# Interface edits in an antibody Fv against a DUF91 domain-containing protein

Target, a DUF91 domain-containing protein: MSPGKFNYEERHKYPHLIGEDTAVWTRFISKFPDKFDTVDYDVKVGSGSNTESIPDQSSKNYWALLTKKRIDVIAHKNSFVTIIEVKKRASLFTLGQILGYRFLYLREHPELHMVKTLIVCESISQDDRDVLSHHGIDFLIA

Starting Fv: VH: QITLKESGPTLVKPTQTLTLTCTVSGFSLSKKSVNWIRQPPGKALEWLGVILILGHTYYNAAFMSRLTITKDNSKNQVVLTMNNMDPVDTATYYCARSNGFSSYRTFAYWGQGTLVTVSS VL: DIQMTQSPSSLSASVGDRVTITCKASQDIDDDLAWYQQKPGKAPKLLIYDATNLETGVPDRFSGSGYGTDFTFTISSLQPEDIATYFCQQDYDHPLTFGQGTKLEIK

Co-folded model of the target and the binder:
């Protein structure tokens, strides 16, 4: 299992994370400094938009890249991989994201037997917590 | 200012163990990873391994059976140990660190390097 | 292991010339490619990271491009101080691997 490209460390900014999500992730790292060893940011998954009408292969590749789904964080510790979404306020939309990302990520990484999921957020309603629990999706408040 | 400096023996006999120390200044080993890279004379650079901020190590599989990287954060030292040296291991050995903008796998700060010659 | 193949292996050019060096990866490495300059007896100097980003303090006559497997390094107007060996490095996966280098000389 290869490690991620970045240290799991506080930074002034992270690839793709912006605004309040940057602050949430920084607080999470400060609160749980030993939870992960390395991370990847802005991990693209899926096929992207349909490019069949685009005649040029170089242009097809560029459009597919721009339209892929983007995972906030992939975290690594030991042999475990964790898909992480970072939000100020998590919701059922966040659940949809992380379930979709897990499916797409596993499809593209057949060598992995399983992938953990985690929602990192500043707040989440009790109803949404109950829904996450029903789907086996963990969250941590930061 | 960020500096790294390699120190240790410059001549090693075949089968002996090489120990090199990288002494760092201007940053904390608790916050930055350090890599070891070598360059045989006239040849391409070879990545040996990395020690991450929490002390986990990753080695190039070609060397991992005889390679150990350790560190002491309080002494600002990263130590490379390579067993069973052979004349083909003659190279300039570098320790290196990334900048703050890219991954830890791209090397912006290098030590001056130390040439280690392995011969009878 | 990901193999990095540079061309040419050596190059001779005049001051003011545009110089181009290529690097090919044995697999798709996205934009995870760096370019270094190394002068005799010195440690390498990082010029470009993530295929296109200039390292701090590097003159803008140096540039990089590419994505996937094929990458290009360019010096837009060669200066006398640019005599060195240039090499690429992938940072996509372990083990990190380097090109064999391109020796650049001024004629």
């Amino acid at each position: 299992m290869s490690p991620g490209k970045f240290n799991y460390e506080e930074r002034h900014k992270y690839p793709h994370l912006i605004g309040e999500d940057t602050a949430v992730w920084t607080r999470f790292i400060s609160k749980f400094p030993d939870k992960f060893d390395t991370v990847d940011y802005d991990v693209k998954v899926g096929s992207g938009s349909n490019t069949e009408s685009i005649p040029d292969q170089s242009s097809k590749n560029y459009w597919a890249l721009l339209t892929k789904k983007r995972i906030d964080v992939i975290a690594h510790k030991n042999s475990f991989v964790t898909i992480i979404e970072v939000k100020k306020r998590a919701s059922l939309f966040t659940l949809g994201q992380i379930l979709g990302y897990r499916f797409l990520y596993l499809r593209e990484h057949p060598e992995l037997h399983m992938v953990k999921t985690l929602i990192v957020c500043e707040s989440i309603s009790q109803d949404d917590r109950d829904v996450l629990s029903h789907h086996g999706i963990d969250f941590l408040i930061a | 200012q960020i500096t790294l400096k390699e120190s240790g023996p410059t001549l090693v006999k075949p089968t002996q163990t090489l120990t090199l120390t990288c002494t760092v200044s201007g940053f904390s080993l608790s916050k930055k990873s350090v890599n070891w890279i070598r360059q045989p004379p006239g040849k391409a650079l070879e990545w040996l391994g990395v020690i991450l901020i929490l002390g986990h190590t990753y080695y190039n599989a070609a060397f991992m059976s005889r390679l150990t990287i350790t560190k002491d954060n309080s002494k600002n030292q990263v130590v490379l140990t390579m067993n069973n040296m052979d004349p083909v291991d003659t190279a300039t050995y570098y320790c290196a660190r990334s900048n703050g903008f890219s991954s830890y796998r791209t090397f912006a700060y290098w030590g001056q390097g130390t040439l280690v010659t392995v011969s009878s | 292991d990901i193999q990095m193949t540079q061309s040419p292996s050596s190059l001779s050019a005049s001051v003011g010339d545009r110089v181009t060096i290529t690097c090919k990866a044995s697999q798709d490495i996205d934009d995870d490619l760096a370019w270094y300059q190394q002068k005799p007896g010195k440690a390498p100097k990082l010029l470009i990271y993530d295929a296109t980003n200039l390292e701090t303090g590097v003159p803008d006559r140096f540039s990089g491009s590419g994505y996937g497997t094929d990458f290009t390094f360019t010096i837009s107007s060669l200066q006398p101080e640019d005599i060195a060996t240039y090499f690429c490095q992938q940072d996509y996966d372990h083990p990190l691997t380097f090109g064999q280098g391109t020796k650049l000389e001024i004629k």

The site comprised the target's N-terminal segment (Met1 to Glu9, and Arg11), a second patch (Pro33, Asp34 and Phe36 to Thr38), Lys44 and Leu65. It consisted of loops and strands, apart from the helical Leu65.

All structures were predicted, and binding outcomes were computed from them rather than measured. Binder residues are marked HC (heavy chain) or LC (light chain) and numbered sequentially along each chain. Unmarked residues belong to the target. Each trial edited the current lead, initially the starting Fv.

## Trial 1: HC Arg105Trp + LC Asp93Leu + LC His94Tyr

HC Arg105 had hydrogen-bonded to the backbone of Pro3 and Gly4 and rested against Lys5. LC Asp93 had hydrogen-bonded to Ser2, and LC His94 had contacted Pro3. The predicted effect of these edits, relative to the current lead, was a large reduction in binding. No reliable pose emerged, possibly because bulky replacements removed polar contacts with the target's N-terminus.

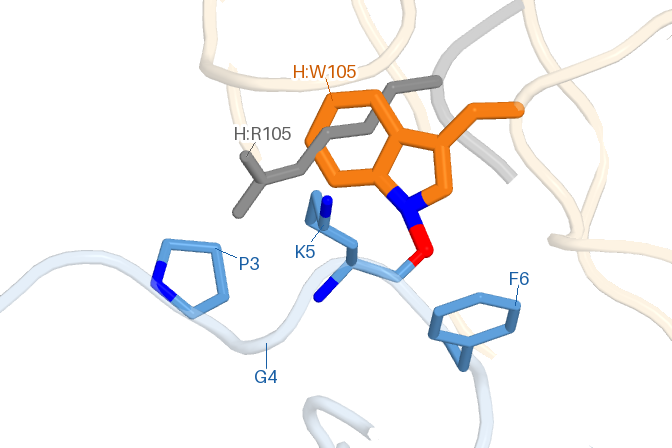
HC Arg105Trp is shown with the old side chain in gray, the new one in orange, and target Pro3 to Phe6 in blue. Each close-up shows one of several predicted models, with close polar atoms joined by dashes; some don't hold up in repeat predictions, and the text doesn't count them.

## Trial 2: HC Ile53Tyr + HC Ser103Tyr + HC Arg105Gln

HC Ile53 had lain against Asn7 and HC Ser103 against Lys5 and Phe6, while HC Arg105 had held the backbone of Pro3 and Gly4. Carrying these edits, the binder was expected to attach far less firmly. Its placement was uncertain. Added rings may have crowded the strand, and glutamine may have lacked arginine's reach.

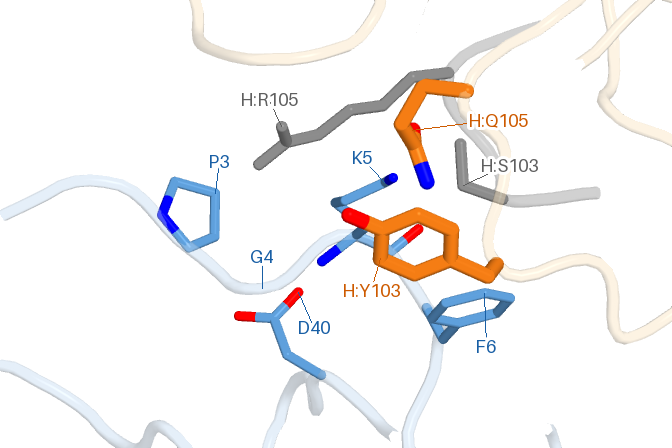
HC Ser103Tyr + HC Arg105Gln are overlaid on the earlier pose, with target Pro3 to Phe6 and Asp40.

## Trial 3: HC Ser33Met + LC Asp93Leu

HC Ser33 and LC Asp93 had hydrogen-bonded to Asn7 and Ser2, respectively. When evaluated, this variant was predicted to bind much more weakly than the current lead. It gave no dependable complex. Neither hydrophobic replacement was suited to those hydrogen bonds, which may explain the loss.

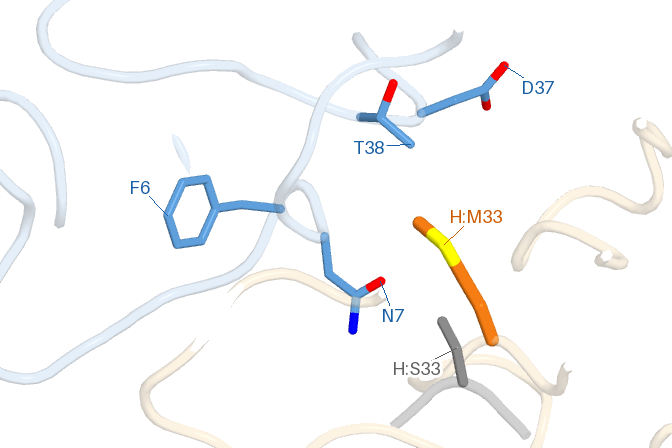
HC Ser33Met is shown with target Phe6, Asn7, Asp37 and Thr38.

## Trial 4: HC Tyr58Leu + HC Tyr104Met + HC Arg105Asp

HC Tyr58 had contacted Pro3, and HC Arg105 had engaged Pro3 to Lys5. HC Tyr104 had lain along Lys5 to Asn7 and hydrogen-bonded to the backbone of Gly4 and Lys5. Against the current lead, the edits were predicted to leave a poorer binder. New contacts could not be assigned, but losing aromatic surface and arginine's hydrogen-bond donors plausibly contributed.

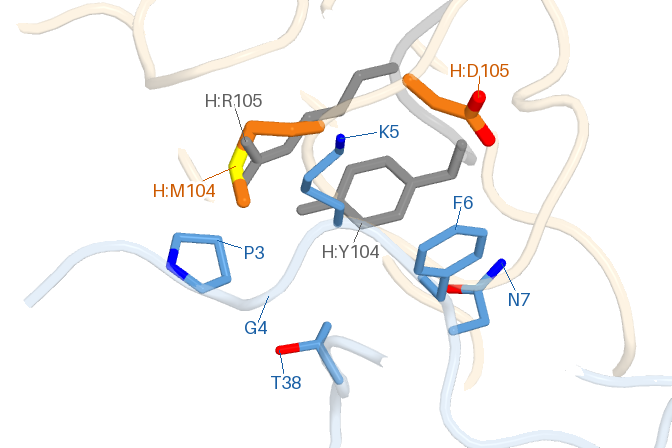
HC Tyr104Met + HC Arg105Asp are overlaid on the earlier pose, with target Pro3 to Asn7.

## Trial 5: HC Leu54Phe + HC Phe101Tyr + HC Ser102Gly

The original residues had made only glancing contacts: HC Leu54 with Asp34, Phe36 and Asp37, HC Phe101 with Arg11, and HC Ser102 with Phe6 and Arg11. The computed effect was a sharp reduction in binding. The model found no convincing pose, and the slight original contacts did not explain so large a loss.

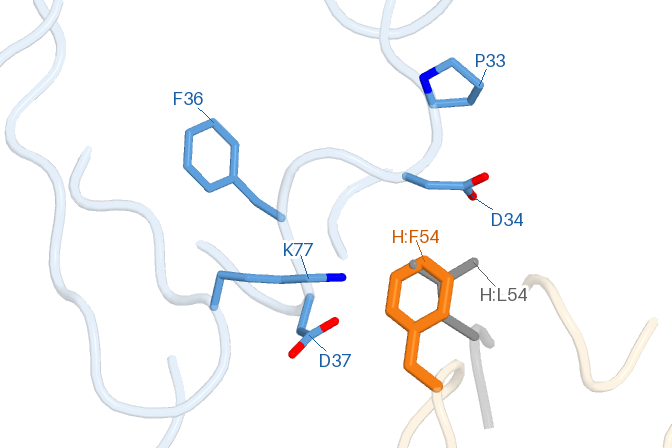
HC Leu54Phe is shown with target Pro33, Asp34, Phe36 and Asp37.

## Trial 6: HC Tyr104Ile + LC Asp32Tyr

HC Tyr104 had engaged Gly4 to Asn7, and LC Asp32 had formed a salt bridge with Lys5. With these edits, the binder was predicted to hold far less firmly. Its pose was unresolved. The pair probably deprived Lys5 of both an aromatic neighbour and a countercharge.

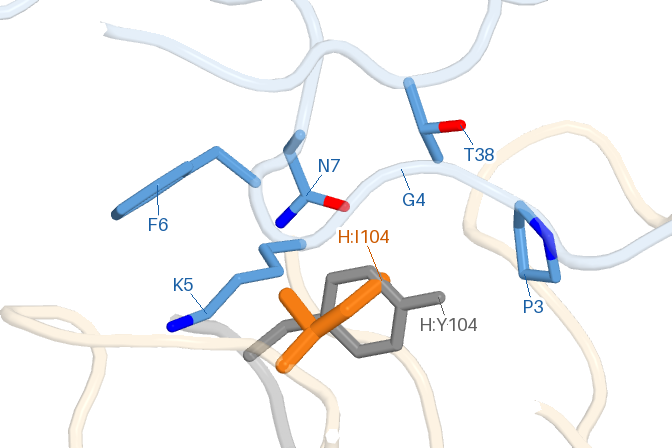
HC Tyr104Ile is shown with target Pro3 to Asn7 and Thr38.

## Trial 7: HC Tyr58Arg + LC Asp91Lys

HC Tyr58 had rested on Pro3, and LC Asp91 had grazed Lys5. On evaluation, predicted binding was far weaker than that of the current lead, still the starting Fv. No trustworthy pose resulted. The new lysine may have repelled Lys5, and Pro3 may have lost useful packing.

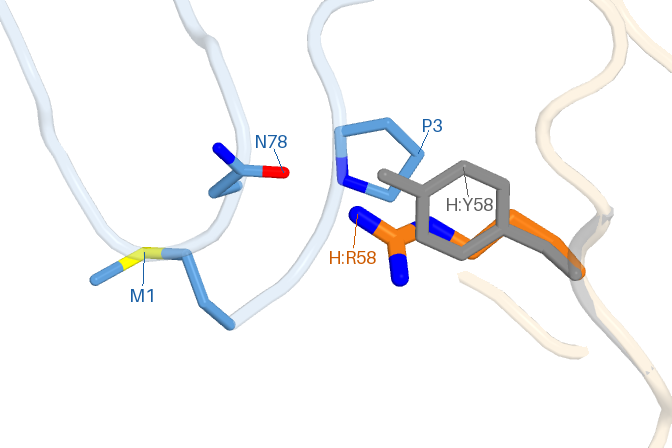
HC Tyr58Arg is overlaid on the earlier pose, with target Met1, Pro3 and Asn78.

## Trial 8: HC Gly100Ala + LC Asp91Gly

HC Gly100 had hydrogen-bonded through its backbone to Arg11, and LC Asp91 had grazed Lys5. Against the current lead, the edits were predicted to make a better binder, and both were carried forward. HC Ala100 kept the backbone bond and LC Gly91 remained marginal to Lys5, while HC Tyr104 lost its hydrogen bond to Gly4. These contacts did not explain the gain, and neither edit could be credited alone.

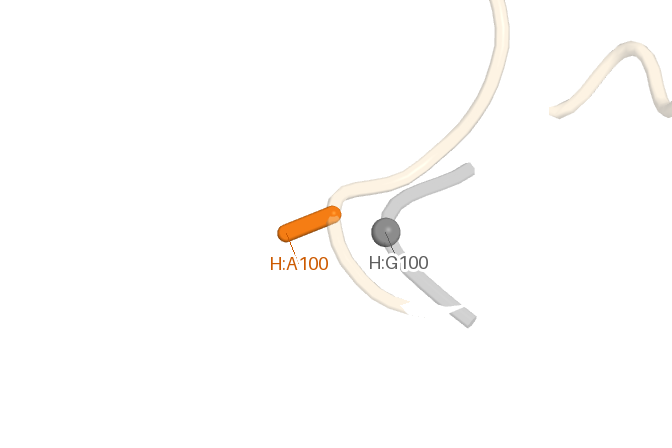
HC Gly100Ala is shown, with no target residue near enough to be drawn.

## Trial 9: HC Ile53Leu + HC Tyr104Arg + LC Tyr92Gly

HC Ile53 had contacted Asn7. HC Tyr104 had lain against Lys5 and paired with its backbone, while LC Tyr92 had only brushed that lysine. The modelled effect was to reduce binding greatly. The variant could not be placed reliably, perhaps because arginine brought positive charge next to Lys5.

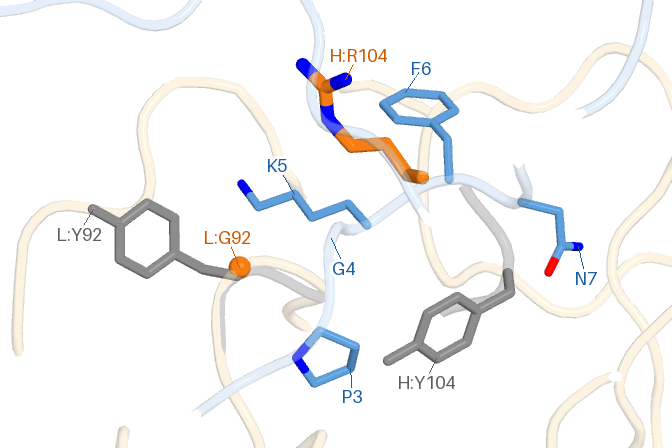
HC Tyr104Arg + LC Tyr92Gly are overlaid on the earlier pose, with target Pro3 to Asn7.

## Trial 10: HC Leu54Lys + HC Ala100Gly + LC Tyr92Asp

In the current lead, HC Leu54 had rested against Asp37, HC Ala100 had bonded through its backbone to Arg11, and LC Tyr92 had brushed Lys5. Carrying these edits, the binder was predicted to attach far more firmly, and it became the current lead.

HC Lys54 formed salt bridges with Asp34 and Asp37 and hydrogen bonds to the backbone of Pro33 and Phe36. LC Asp92 formed a salt bridge with Lys5. The restored HC Gly100 kept the Arg11 bond, while HC Lys32 lost its salt bridge with Glu9. Complementary charge at both patches probably drove the gain, although the contributions were not separated.

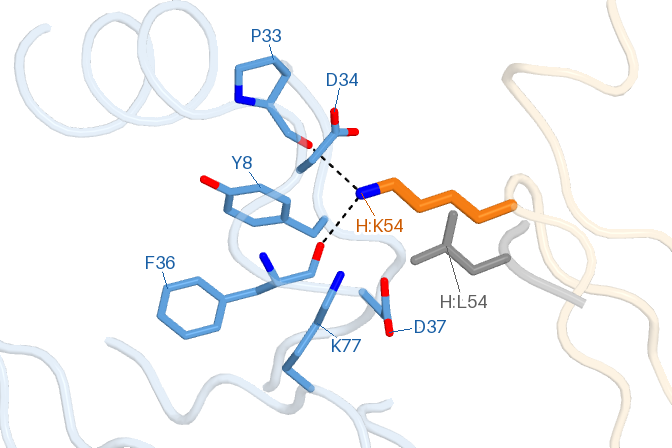
HC Leu54Lys is shown with target Pro33, Asp34, Phe36 and Asp37.

## Trial 11: HC Tyr58Ala + HC Phe101Tyr

HC Tyr58 had rested on Pro3, and HC Phe101 had skimmed Phe6 and Arg11. Once evaluated, the variant was expected to bind more weakly than the current lead. Both replacements kept those contacts. HC Tyr104 gained packing with Gly4 and Phe6 and regained its Gly4 hydrogen bond, but LC Asp93 lost its bond to Ser2. That loss and alanine's smaller surface against Pro3 may have outweighed the gains.

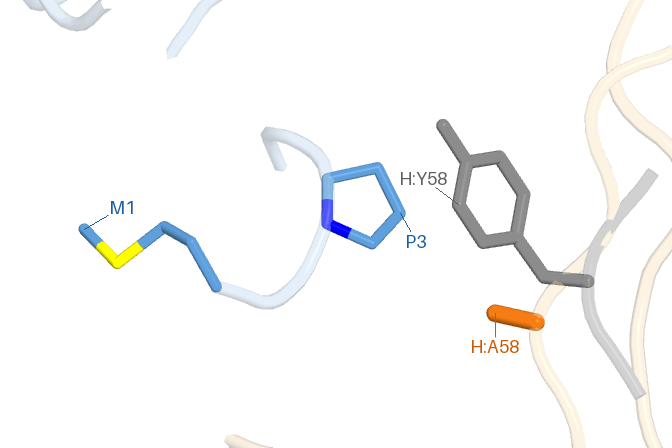
HC Tyr58Ala is shown with target Met1 and Pro3.

## Trial 12: HC Ser102Ile + HC Ser103Tyr

HC Ser102 had lightly touched Phe6 and Arg11, and HC Ser103 had sat against Lys5 and Phe6. Against the current lead, these edits were predicted to leave a much poorer binder. No credible pose was obtained. As in trial 2, this part of CDR-H3 may have lacked room for larger side chains.

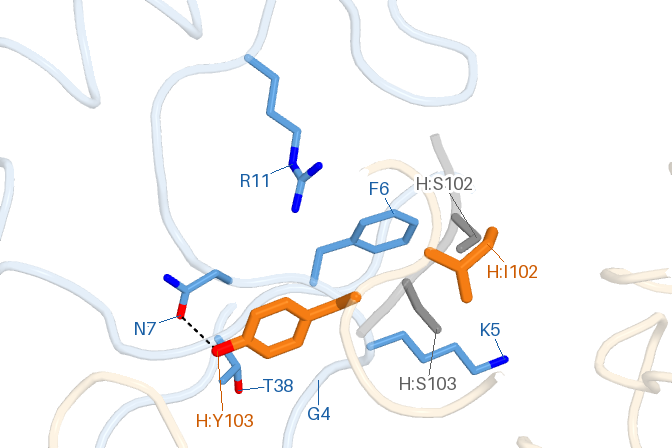
HC Ser102Ile + HC Ser103Tyr are shown with target Gly4 to Asn7 and Arg11.

## Trial 13: HC Ile53His + HC Ser102Ile

HC Ile53 had contacted Asn7 and Glu9, and HC Ser102 had lightly touched Phe6 and Arg11. The predicted effect was a steep fall in binding. HC His53 lay against Asn7 and hydrogen-bonded to it but lacked the Glu9 packing, while HC Ile102 remained peripheral. HC Lys31 gained a backbone hydrogen bond to Asn7, and HC Tyr104 gained contact with Pro3. These changes did not account for the size of the loss.

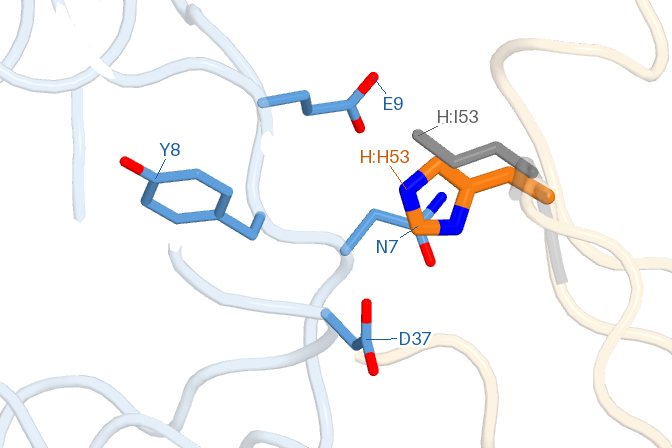
HC Ile53His is shown with target Asn7, Tyr8, Glu9 and Asp37.

## Trial 14: HC Leu52Trp + LC Gly91Asp + LC His94Tyr

HC Leu52 and LC His94 had both contacted Pro3, and LC Gly91 had been marginal to Lys5. Bearing these edits, the binder was expected to attach much less firmly. Its position was indeterminate. Larger rings may have crowded Pro3, and the effect of restoring LC Asp91 could not be distinguished.

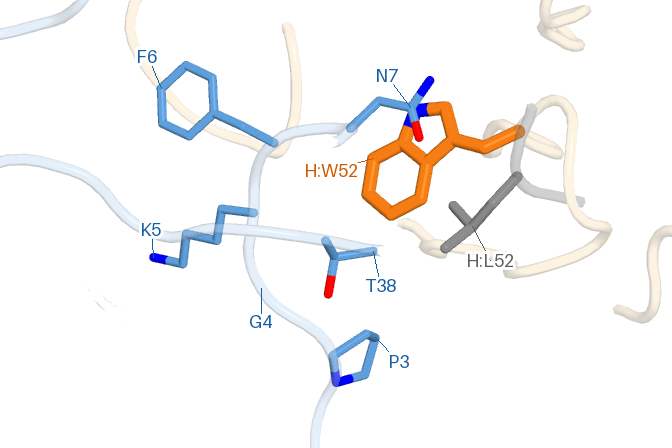
HC Leu52Trp is shown with target Pro3 to Asn7 and Thr38.

## Trial 15: HC Lys54Phe + HC Phe101Glu

HC Lys54 had bridged Asp34 and Asp37 and bonded to the neighbouring backbone, while HC Phe101 had skimmed Phe6 and Arg11. On evaluation, computed binding was far weaker than that of the current lead. HC Phe54 merely rested against Asp37, HC His56 lost its hydrogen bond to Asp37, and HC Glu101 made a backbone hydrogen bond to Arg11. Loss of the lysine's polar network was the likeliest cause, though it was not tested alone.

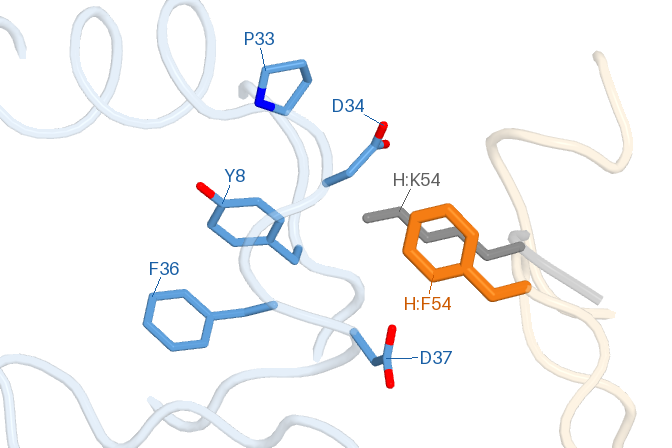
HC Lys54Phe is shown with target Pro33, Asp34, Phe36 and Asp37.

## Overall best design and the target's preferences

The trial 10 variant ranked highest, with predicted binding far better than the start and a moderately confident modelled interface. Its net edits were HC Leu54Lys + LC Asp91Gly + LC Tyr92Asp.

Final Fv: VH: QITLKESGPTLVKPTQTLTLTCTVSGFSLSKKSVNWIRQPPGKALEWLGVILIKGHTYYNAAFMSRLTITKDNSKNQVVLTMNNMDPVDTATYYCARSNGFSSYRTFAYWGQGTLVTVSS VL: DIQMTQSPSSLSASVGDRVTITCKASQDIDDDLAWYQQKPGKAPKLLIYDATNLETGVPDRFSGSGYGTDFTFTISSLQPEDIATYFCQQGDDHPLTFGQGTKLEIK

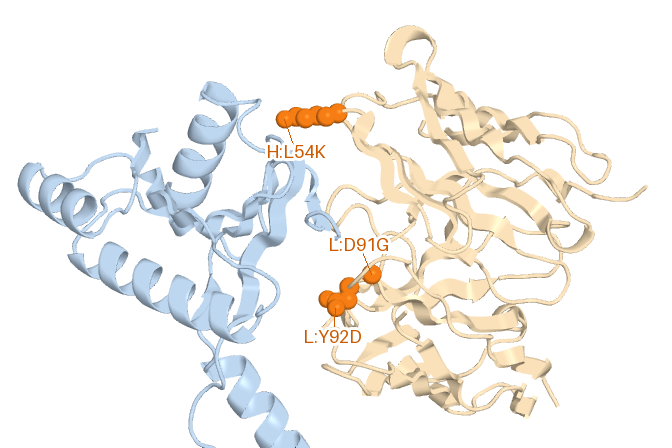
The final complex is shown with the target in pale blue, the binder in pale orange, and side chains differing from the start as orange spheres.

Because every trial combined edits, preferences at single positions remained inferences. The predictions favored complementary charges: lysine at HC 54 facing Asp34 and Asp37, and aspartates at LC 32 and LC 92 facing Lys5, with glycine at LC 91.

They also favored keeping the contacts along the target's N-terminal segment. HC Tyr104 and HC Arg105 held its backbone and flanked Lys5. Short polar side chains, HC Ser33 and LC Asp93, bonded to Asn7 and Ser2, while HC Leu52, HC Tyr58 and LC His94 surrounded Pro3. The predictions disfavored added bulk at HC 52, HC 53, HC 102 and HC 103, phenylalanine at HC 54, further positive charge near Lys5, and hydrophobic replacements for hydrogen-bonding side chains.